# Fitting a minibinder to a SiaC family protein

A phenylalanine on a strand near the N-terminus offered its ring to the binder, with a tyrosine close by and a tryptophan beyond a patch of charged residues. This site belonged to the target, a SiaC family regulatory phosphoprotein domain-containing protein from Microscilla. All structures and binding outcomes here were predicted by computer, and none was measured experimentally.

Target sequence: MHLFIPQGDFSPAIYWDYTIIRLDIRGESTMENPQDFYAHLIDLLQPSLAANPCKKLELNLDLSYLNTGSQKSLYELFEFFIDQGLDAYINWWVDDAEDDYELQAIGDYTCDFPAFRVRVLQRA

Starting minibinder, 63 residues: FKADDDIWGVVAGGILFVYVRDDDGNVIVVPVLVASEEQAEEYFRMAVEFFRDRKEADRQLRQ

The binder met the target with its fourth strand and its helix. Its Ile28, Val30 and Val32 lay over target His2, Phe4, Pro6 and Tyr15, while its helix ran from target Pro6 past Arg22, Asp24 and Arg26 to Trp93. In each trial, a script mutated the current lead, meaning the best design up to that point.

## Trial 1

With Val29Pro + Pro31Asp + Arg54Leu, the modelled interface improved greatly, and this variant became the current lead. Binder Pro31 had only grazed target His2, whereas Asp31 formed backbone-to-backbone hydrogen bonds with His2 and Phe4. Proline has no amide hydrogen to donate, so replacing it probably let the strands pair. Binder position 29 stayed on the fringe of target His2.

On the binder helix, Arg54 had formed a salt bridge with target Asp24 but sat near the like-charged Arg22. Leu54 shed both interactions and rested against target Tyr15, Arg22 and Arg26. Binder Val30, Met46 and Phe51 gained contacts with target Leu3, Pro6 and Phe4 respectively, although binder Asp53 lost its salt bridge to Arg26. The mutations came together, so none could take sole credit.

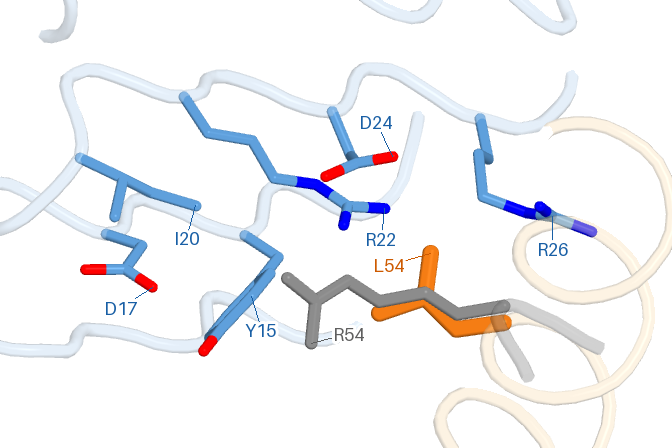
Arg54Leu beside target Tyr15, Arg22, Asp24 and Arg26, with the old side chain gray, the new one orange and target residues blue. The close-ups each come from a single predicted structure, whose polar contacts are dashed; the description keeps to bonds found in a majority of the models.

## Trial 2

Asp31Ser + Met46Gln + Leu61Arg left the modelled interface about the same, and the current lead stayed. Binder Ser31 kept the strand pairing and touched target Met1, while Gln46 exchanged packing against target Pro6 and Gln7 for a hydrogen bond to the Gln7 backbone. Binder Arg61 left target Trp93 and formed a salt bridge with target Glu58, a gain perhaps offset by repulsion from the neighbouring Arg22 and Arg119.

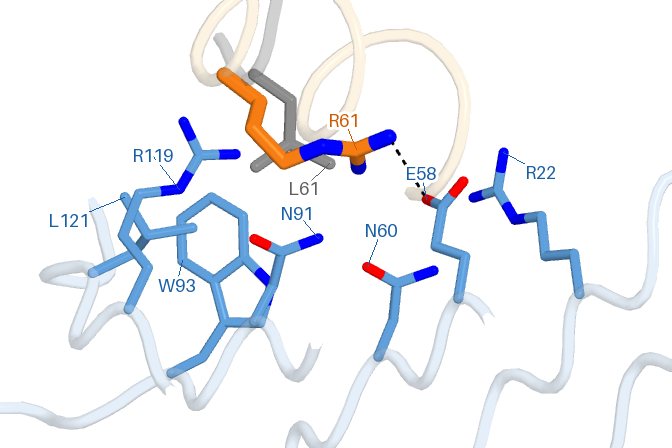
Leu61Arg among target Arg22, Glu58, Trp93 and Arg119.

## Trial 3

The modelled interface deteriorated sharply under Val30Gln + Val32Ile, which were discarded. Binder Val30 had nestled among target His2, Leu3, Phe4 and Tyr15; Gln30 reached only Phe4, and the adjacent backbone hydrogen bonds vanished. Binder Ile32 still met target Phe4 and Pro6, making a polar amide in a largely hydrophobic spot the likelier cause.

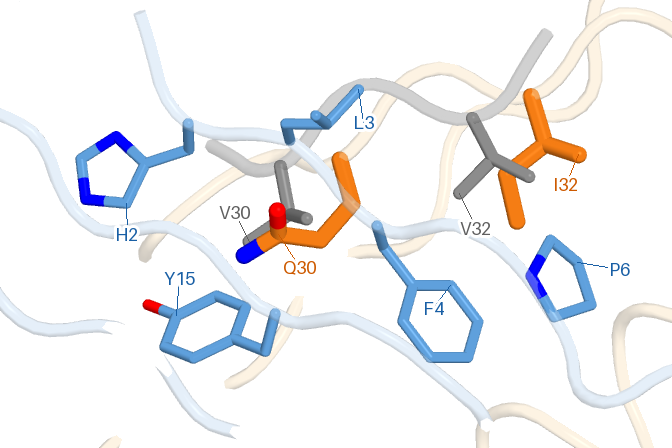
Val30Gln + Val32Ile with target His2, Leu3, Phe4, Pro6 and Tyr15.

## Trial 4

After Asp31Ser + Ala57Val + Asp58Gly, the modelled interface deteriorated, leaving the current lead in place. Binder Ser31 again preserved the pairing, and Val57 stayed on target Trp93, though binder Gln60 lost that ring. Gly58 gave up the salt bridge to target Arg22, while binder Asp53 regained its own with Arg26. The missing carboxylate and glycine's poor fit in helices may both have contributed.

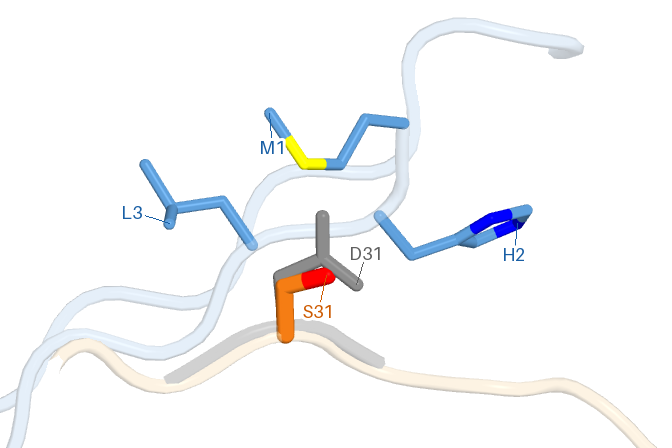
Asp31Ser beside target Met1, His2 and Leu3.

## Trial 5

Val30Gln + Ala57Leu + Gln60Tyr made the modelled interface deteriorate severely and were dropped. The binder could no longer be placed reliably, so its new contacts were unknown. The mutations had altered both the valine beside target Phe4 and small or polar residues against target Trp93. Gln30, shared with trial 3, was a plausible contributor.

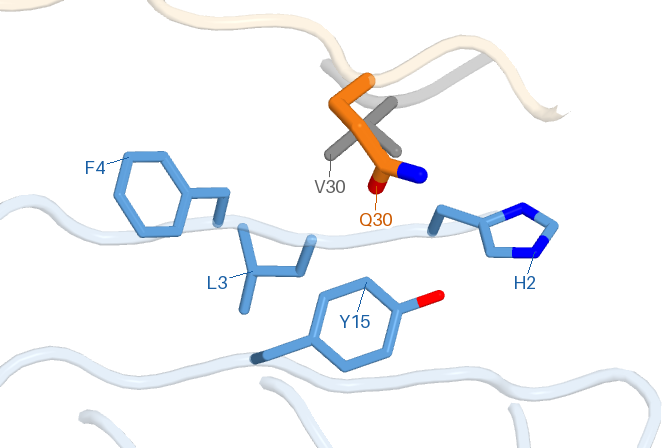
Val30Gln with target His2, Leu3, Phe4 and Tyr15.

## Trial 6

Asp53Asn + Leu54Ala + Arg62Phe caused the modelled interface to deteriorate and were not kept. Binder Leu54 had covered target Tyr15, Arg22 and Arg26, but Ala54 merely brushed Asp24 and Arg26. Binder positions 53 and 62 made no lasting contact before or after, which suggested that alanine was too short to replace the leucine's packing.

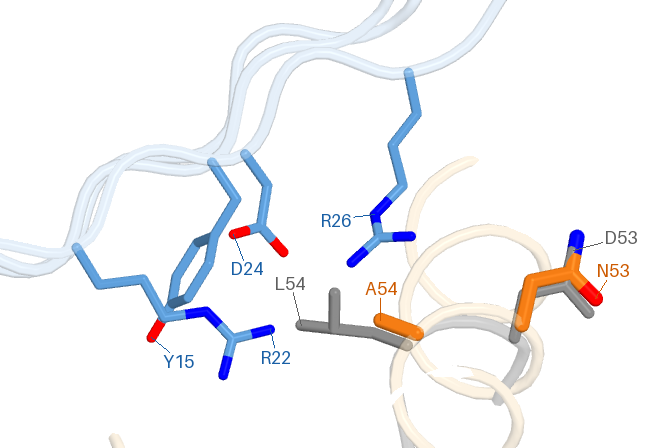
Leu54Ala + Asp53Asn near target Tyr15, Arg22, Asp24 and Arg26.

## Trial 7

With Val10Glu, the modelled interface improved, and the mutation joined the current lead. Position 10 sat on the binder's second strand, where neither valine nor glutamate consistently touched the target. The gain belonged to this mutation alone, but the contacts did not explain it.

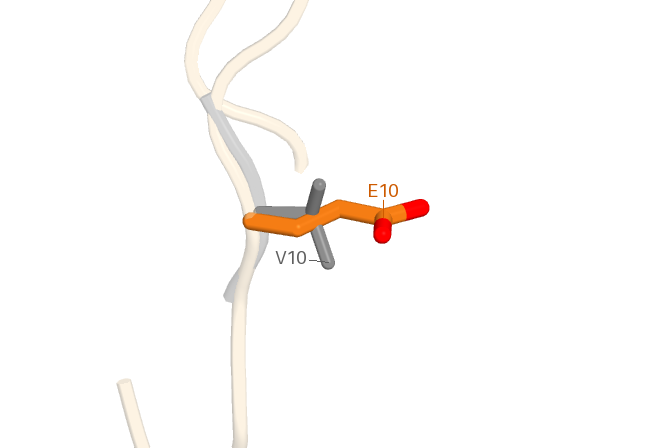
Val10Glu, with no target residue near enough to be drawn.

## Trial 8

Under Val32Ala + Phe50Tyr + Leu61Asn, the modelled interface deteriorated greatly, so the current lead stood. No dependable arrangement of the complex emerged. Previously, binder Val32 had covered target Phe4 and Pro6, Phe50 had met target Phe4, Ala13, Tyr15 and Arg26, and Leu61 had met target Asn91, Trp93 and Leu121. Shrinking one hydrophobic side chain while making the others more polar may have loosened several areas at once.

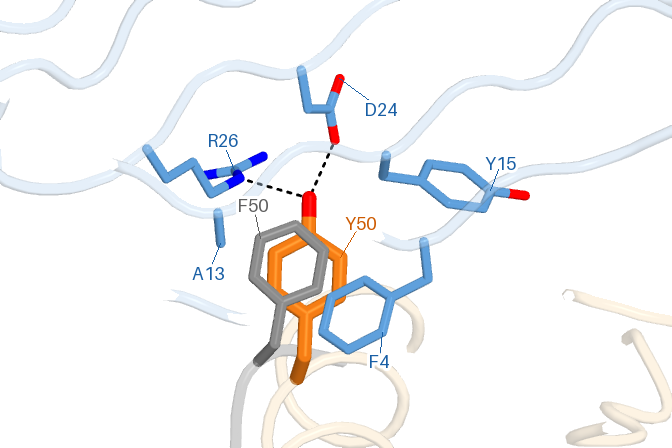
Phe50Tyr among target Phe4, Ala13, Tyr15, Asp24 and Arg26.

## Trial 9

Phe1Met + Leu33Phe improved the modelled interface, and both were carried forward. Binder Leu33 had made no consistent contact, whereas the larger Phe33 reached target Leu3, extending the hydrophobic packing along the paired strands. Binder position 1 remained outside the interface. The new ring was thus the more visible explanation, though it was not tested alone.

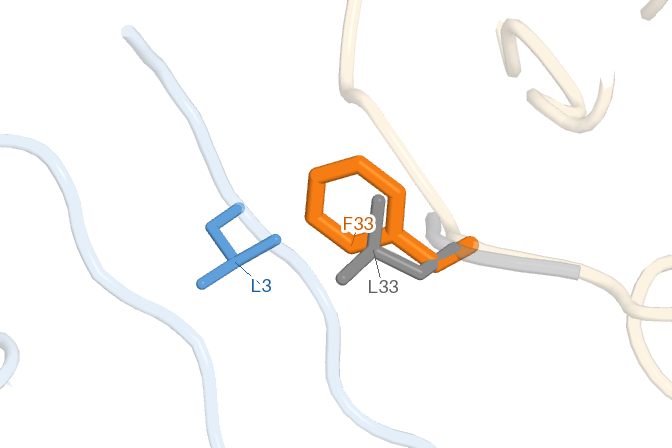
Leu33Phe beside target Leu3.

## Trial 10

Ile28Met + Pro29Phe + Leu54Phe brought a steep deterioration of the modelled interface and were set aside. Binder position 28 shifted from target His2 to Tyr15, while Phe29 only skimmed His2, as proline had. Binder Phe54 kept target Tyr15 and Arg22 but also pressed its nonpolar ring against the charged Asp24. Binder Val30 lost target His2 and Leu3, and Asp31 lost its hydrogen bond to His2, suggesting that this end of the pairing had frayed.

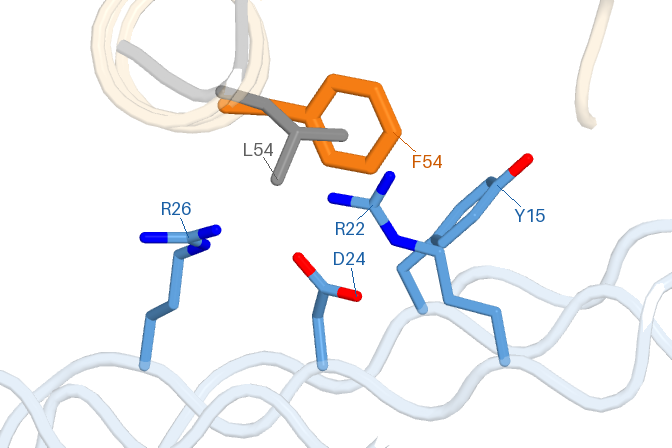
Leu54Phe among target Tyr15, Arg22, Asp24 and Arg26.

## Trial 11

With Phe33Tyr + Phe50Arg, the modelled interface deteriorated greatly, and neither was retained. Binder Tyr33 still touched target Leu3. Binder Arg50 gained a salt bridge with target Asp24, but abandoned Ala13 and Tyr15 and lay close to the positive Arg26. Binder Phe51 and Leu54 also lost target Phe4 and Arg22 respectively. The new charge pair apparently could not repay the repulsion and lost packing.

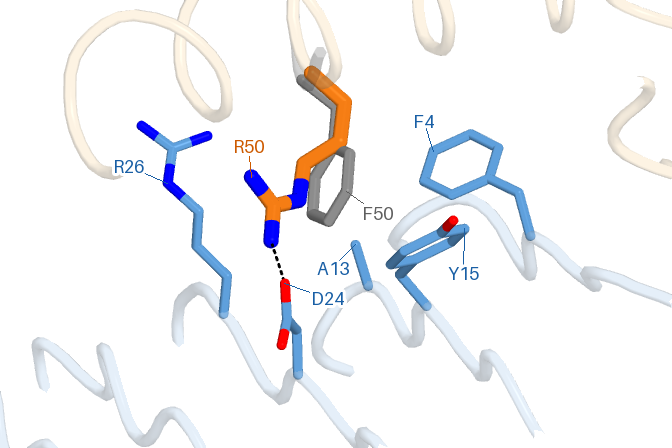
Phe50Arg with target Phe4, Ala13, Tyr15, Asp24 and Arg26.

## Trial 12

Following Tyr43Arg + Phe50Leu + Phe51His, the modelled interface deteriorated severely, and the current lead remained. The binder's placement was too uncertain for contacts to be read. Its Tyr43 had rested on target Pro6, and its Phe50 and Phe51 on target Phe4 and Tyr15. Replacing all these rings probably disrupted the helix's hydrophobic face.

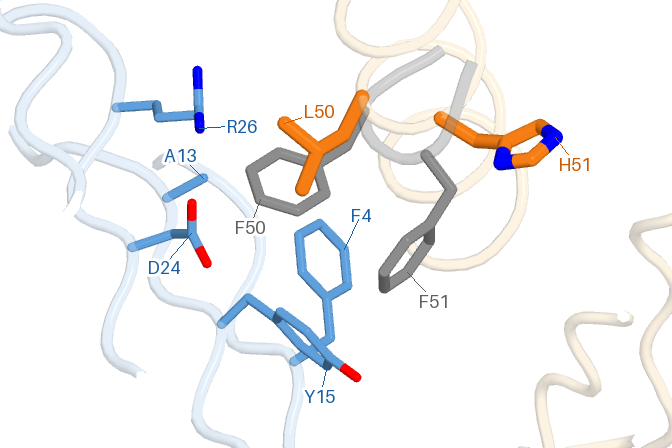
Phe50Leu + Phe51His, laid onto the earlier design's pose, near target Phe4, Ala13 and Tyr15.

## Trial 13

Val30Leu + Ala47Gly + Ala57Thr made the modelled interface deteriorate sharply and were discarded. Binder Leu30 kept target His2 and Phe4 but lost Leu3 and Tyr15; the backbone pairing disappeared, as did binder Phe33's contact with Leu3. Binder Gly47 scarcely reached target Phe4, while Thr57 stayed on target Trp93. Because leucine is also hydrophobic, valine's compact, strand-favoring shape may have mattered, although glycine could also have loosened the helix.

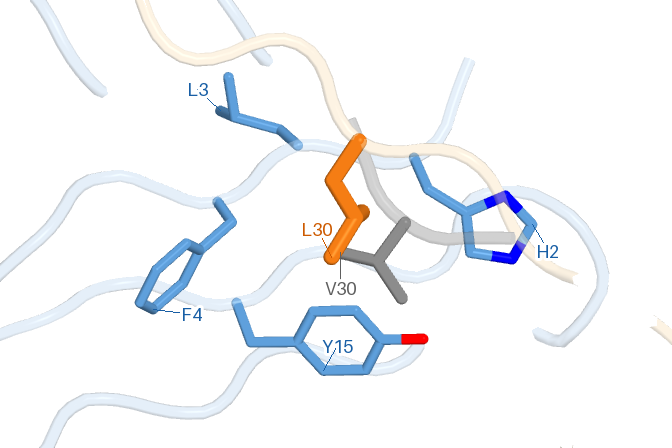
Val30Leu among target His2, Leu3, Phe4 and Tyr15.

## Trial 14

When Pro29Val + Leu61Phe were introduced, the modelled interface deteriorated, so neither was kept. Binder position 29 remained marginal to target His2. Binder Leu61 had fitted against target Asn91, Trp93 and Leu121, but Phe61 met only Leu121. Binder Ala57 and Gln60 came off Trp93, and Gln60 lost its hydrogen bond to the backbone of target Gln122. The bulky ring may have displaced the helix end, where binder Arg62 now paired with target Glu58 near the like-charged Arg22.

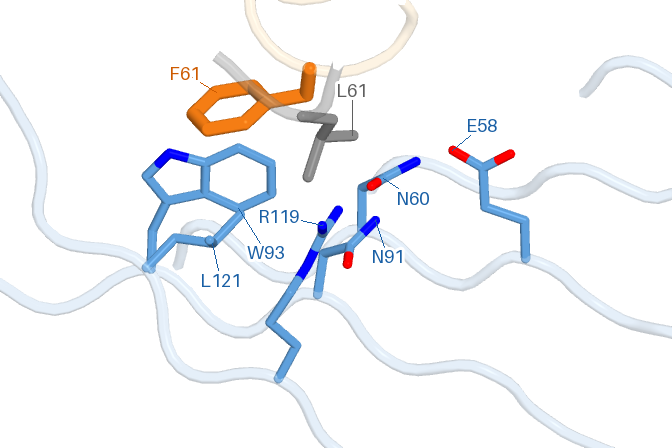
Leu61Phe beside target Asn91, Trp93 and Leu121.

## Trial 15

Ile28Pro + Asp31Glu + Phe33Leu led to a large deterioration of the modelled interface and were dropped. Binder Pro28 still touched target His2, but Glu31 lost the backbone pairing and Leu33 no longer held target Leu3. Binder Val30, Val32 and Met46 also shed contacts. Glutamate can make the same backbone bonds as aspartate, so strand distortion by the new proline was one possible cause.

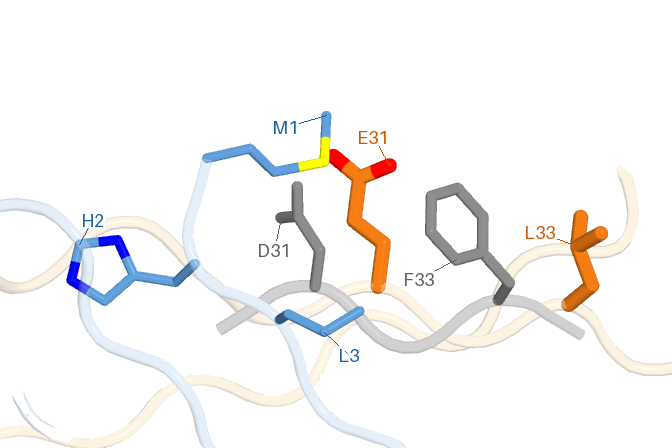
Asp31Glu + Phe33Leu near target Met1, His2 and Leu3.

## Trial 16

With Ala47Gln + Phe50Tyr + Asp58Ser, the modelled interface deteriorated greatly, leaving the current lead unchanged. The prediction settled on no trustworthy binding geometry. Binder Ala47 had sat against target Phe4, where glutamine may have lacked room, and Ser58 could not supply the former salt bridge to target Arg22. As in trial 8, the role of binder Tyr50 could not be separated out.

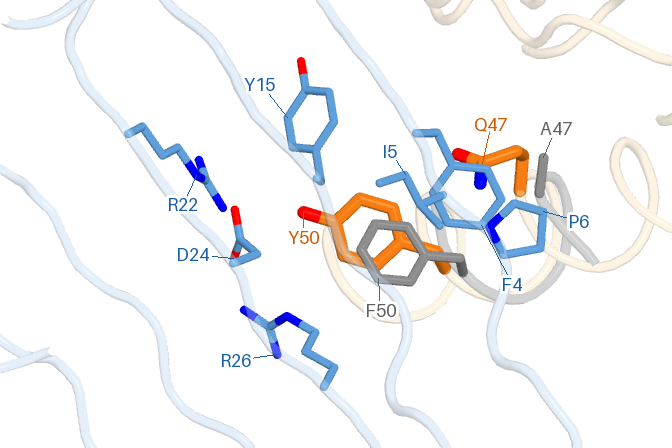
Phe50Tyr + Ala47Gln, laid onto the earlier design's pose, near target Phe4, Pro6, Tyr15 and Arg26.

## Trial 17

Asp31Pro + Tyr43Leu + Gln60Tyr caused the modelled interface to deteriorate and were not adopted. Binder Pro31 touched target Met1 but formed no backbone pairing, consistent with trial 1, and binder Val30 and Phe33 lost target Leu3. Binder Leu43 retained target Pro6, while Tyr60 retained target Trp93 without the hydrogen bond to Gln122.

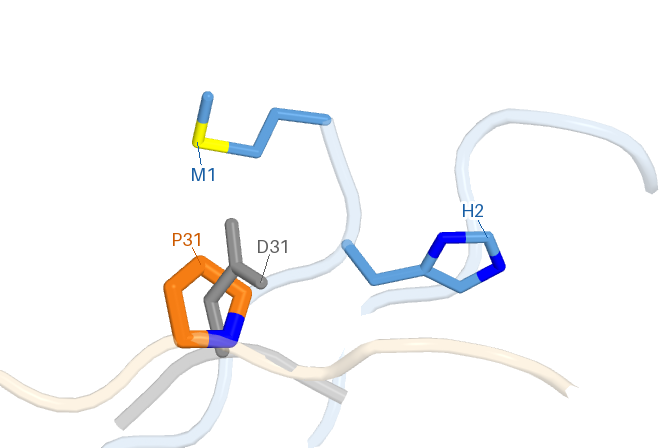
Asp31Pro beside target Met1 and His2.

## Trial 18

After Tyr43Val + Gln60Tyr, the modelled interface deteriorated, and the current lead stayed. The smaller binder Val43 still met target Pro6, but binder Val32 no longer did. Binder Tyr60 again lay against target Trp93 without glutamine's hydrogen bond to the target Gln122 backbone. Either loss could have accounted for the result.

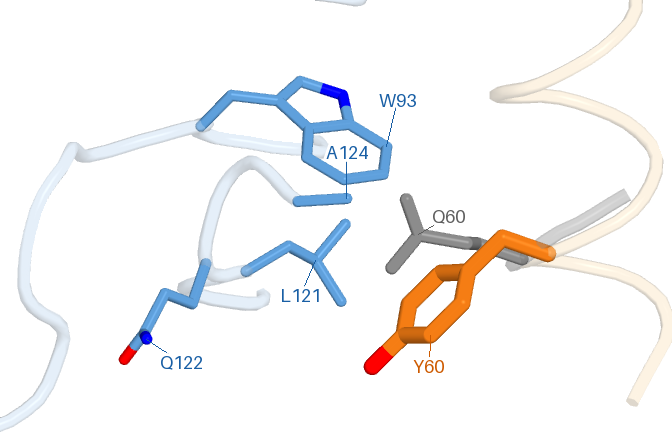
Gln60Tyr with target Trp93, Leu121, Gln122 and Ala124.

## Trial 19

Asp31Asn + Phe50Val left the modelled interface essentially unchanged and did not replace the current lead. Binder Asn31 kept the pairing, added a hydrogen bond to the target His2 backbone and, along with Phe33, touched target Met1. Binder Val50 held target Phe4 and Arg26 but lost Ala13 and Tyr15, and binder Leu54 lost target Arg22. Gains on the strand may have balanced losses on the helix; in this combination, position 50 did not require a ring.

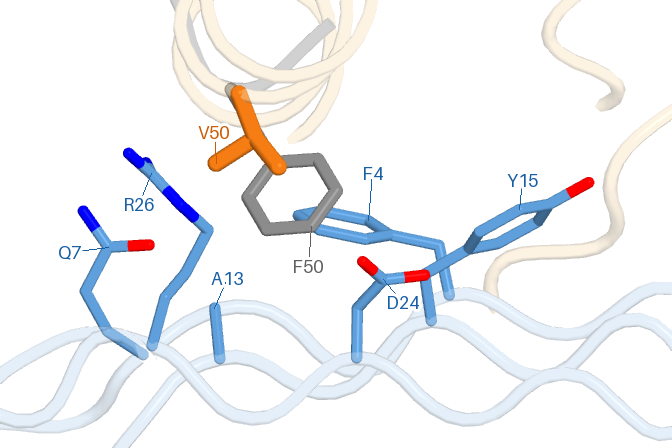
Phe50Val among target Phe4, Ala13, Tyr15 and Arg26.

## The final design

The best design was the one from trial 9, carrying Phe1Met + Val10Glu + Val29Pro + Pro31Asp + Leu33Phe + Arg54Leu. Its modelled interface had improved greatly over the start and was predicted with confidence.

Final sequence: MKADDDIWGEVAGGILFVYVRDDDGNVIPVDVFVASEEQAEEYFRMAVEFFRDLKEADRQLRQ

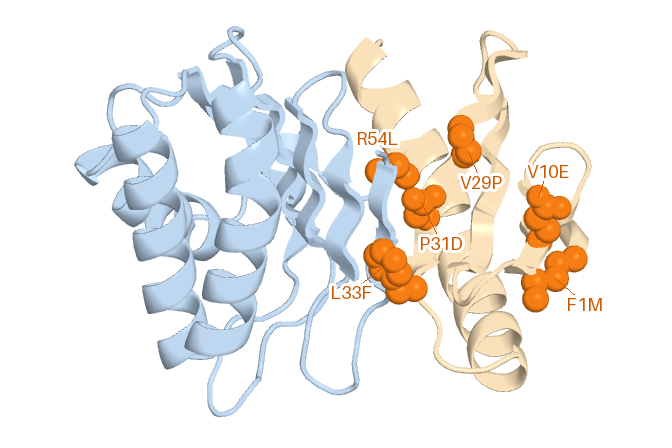
The whole final complex, with the target pale blue, the binder pale orange and side chains that differ from the start as orange spheres.

## What this target wanted from a binder

The predictions favored a binder strand paired with the backbone of target His2 and Phe4. Aspartate, serine or asparagine at binder position 31 supported that pairing, whereas variants with proline or glutamate lacked it. Around it, the favored binder side chains were compact valines at 30 and 32 and a phenylalanine at 33 reaching target Leu3.

Along the binder helix, they favored Tyr43 and Met46 against target Pro6, a small Ala47 against target Phe4, and hydrophobic Phe50, Phe51 and Leu54 around target Tyr15. Farther on, binder Asp58 supplied a negative partner for target Arg22, binder Gln60 bonded to the target Gln122 backbone, and binder Ala57 and Leu61 covered target Trp93.

The predictions disfavored binder variants with glutamine or leucine at 30, arginine or tyrosine at 50, alanine or phenylalanine at 54, tyrosine at 60, phenylalanine at 61, or glycine in the helix. Each was tested alongside other mutations, so these remained inferences. Overall, the predictions favored intact strand pairing and snug hydrophobic packing over new salt bridges placed beside the target's arginines.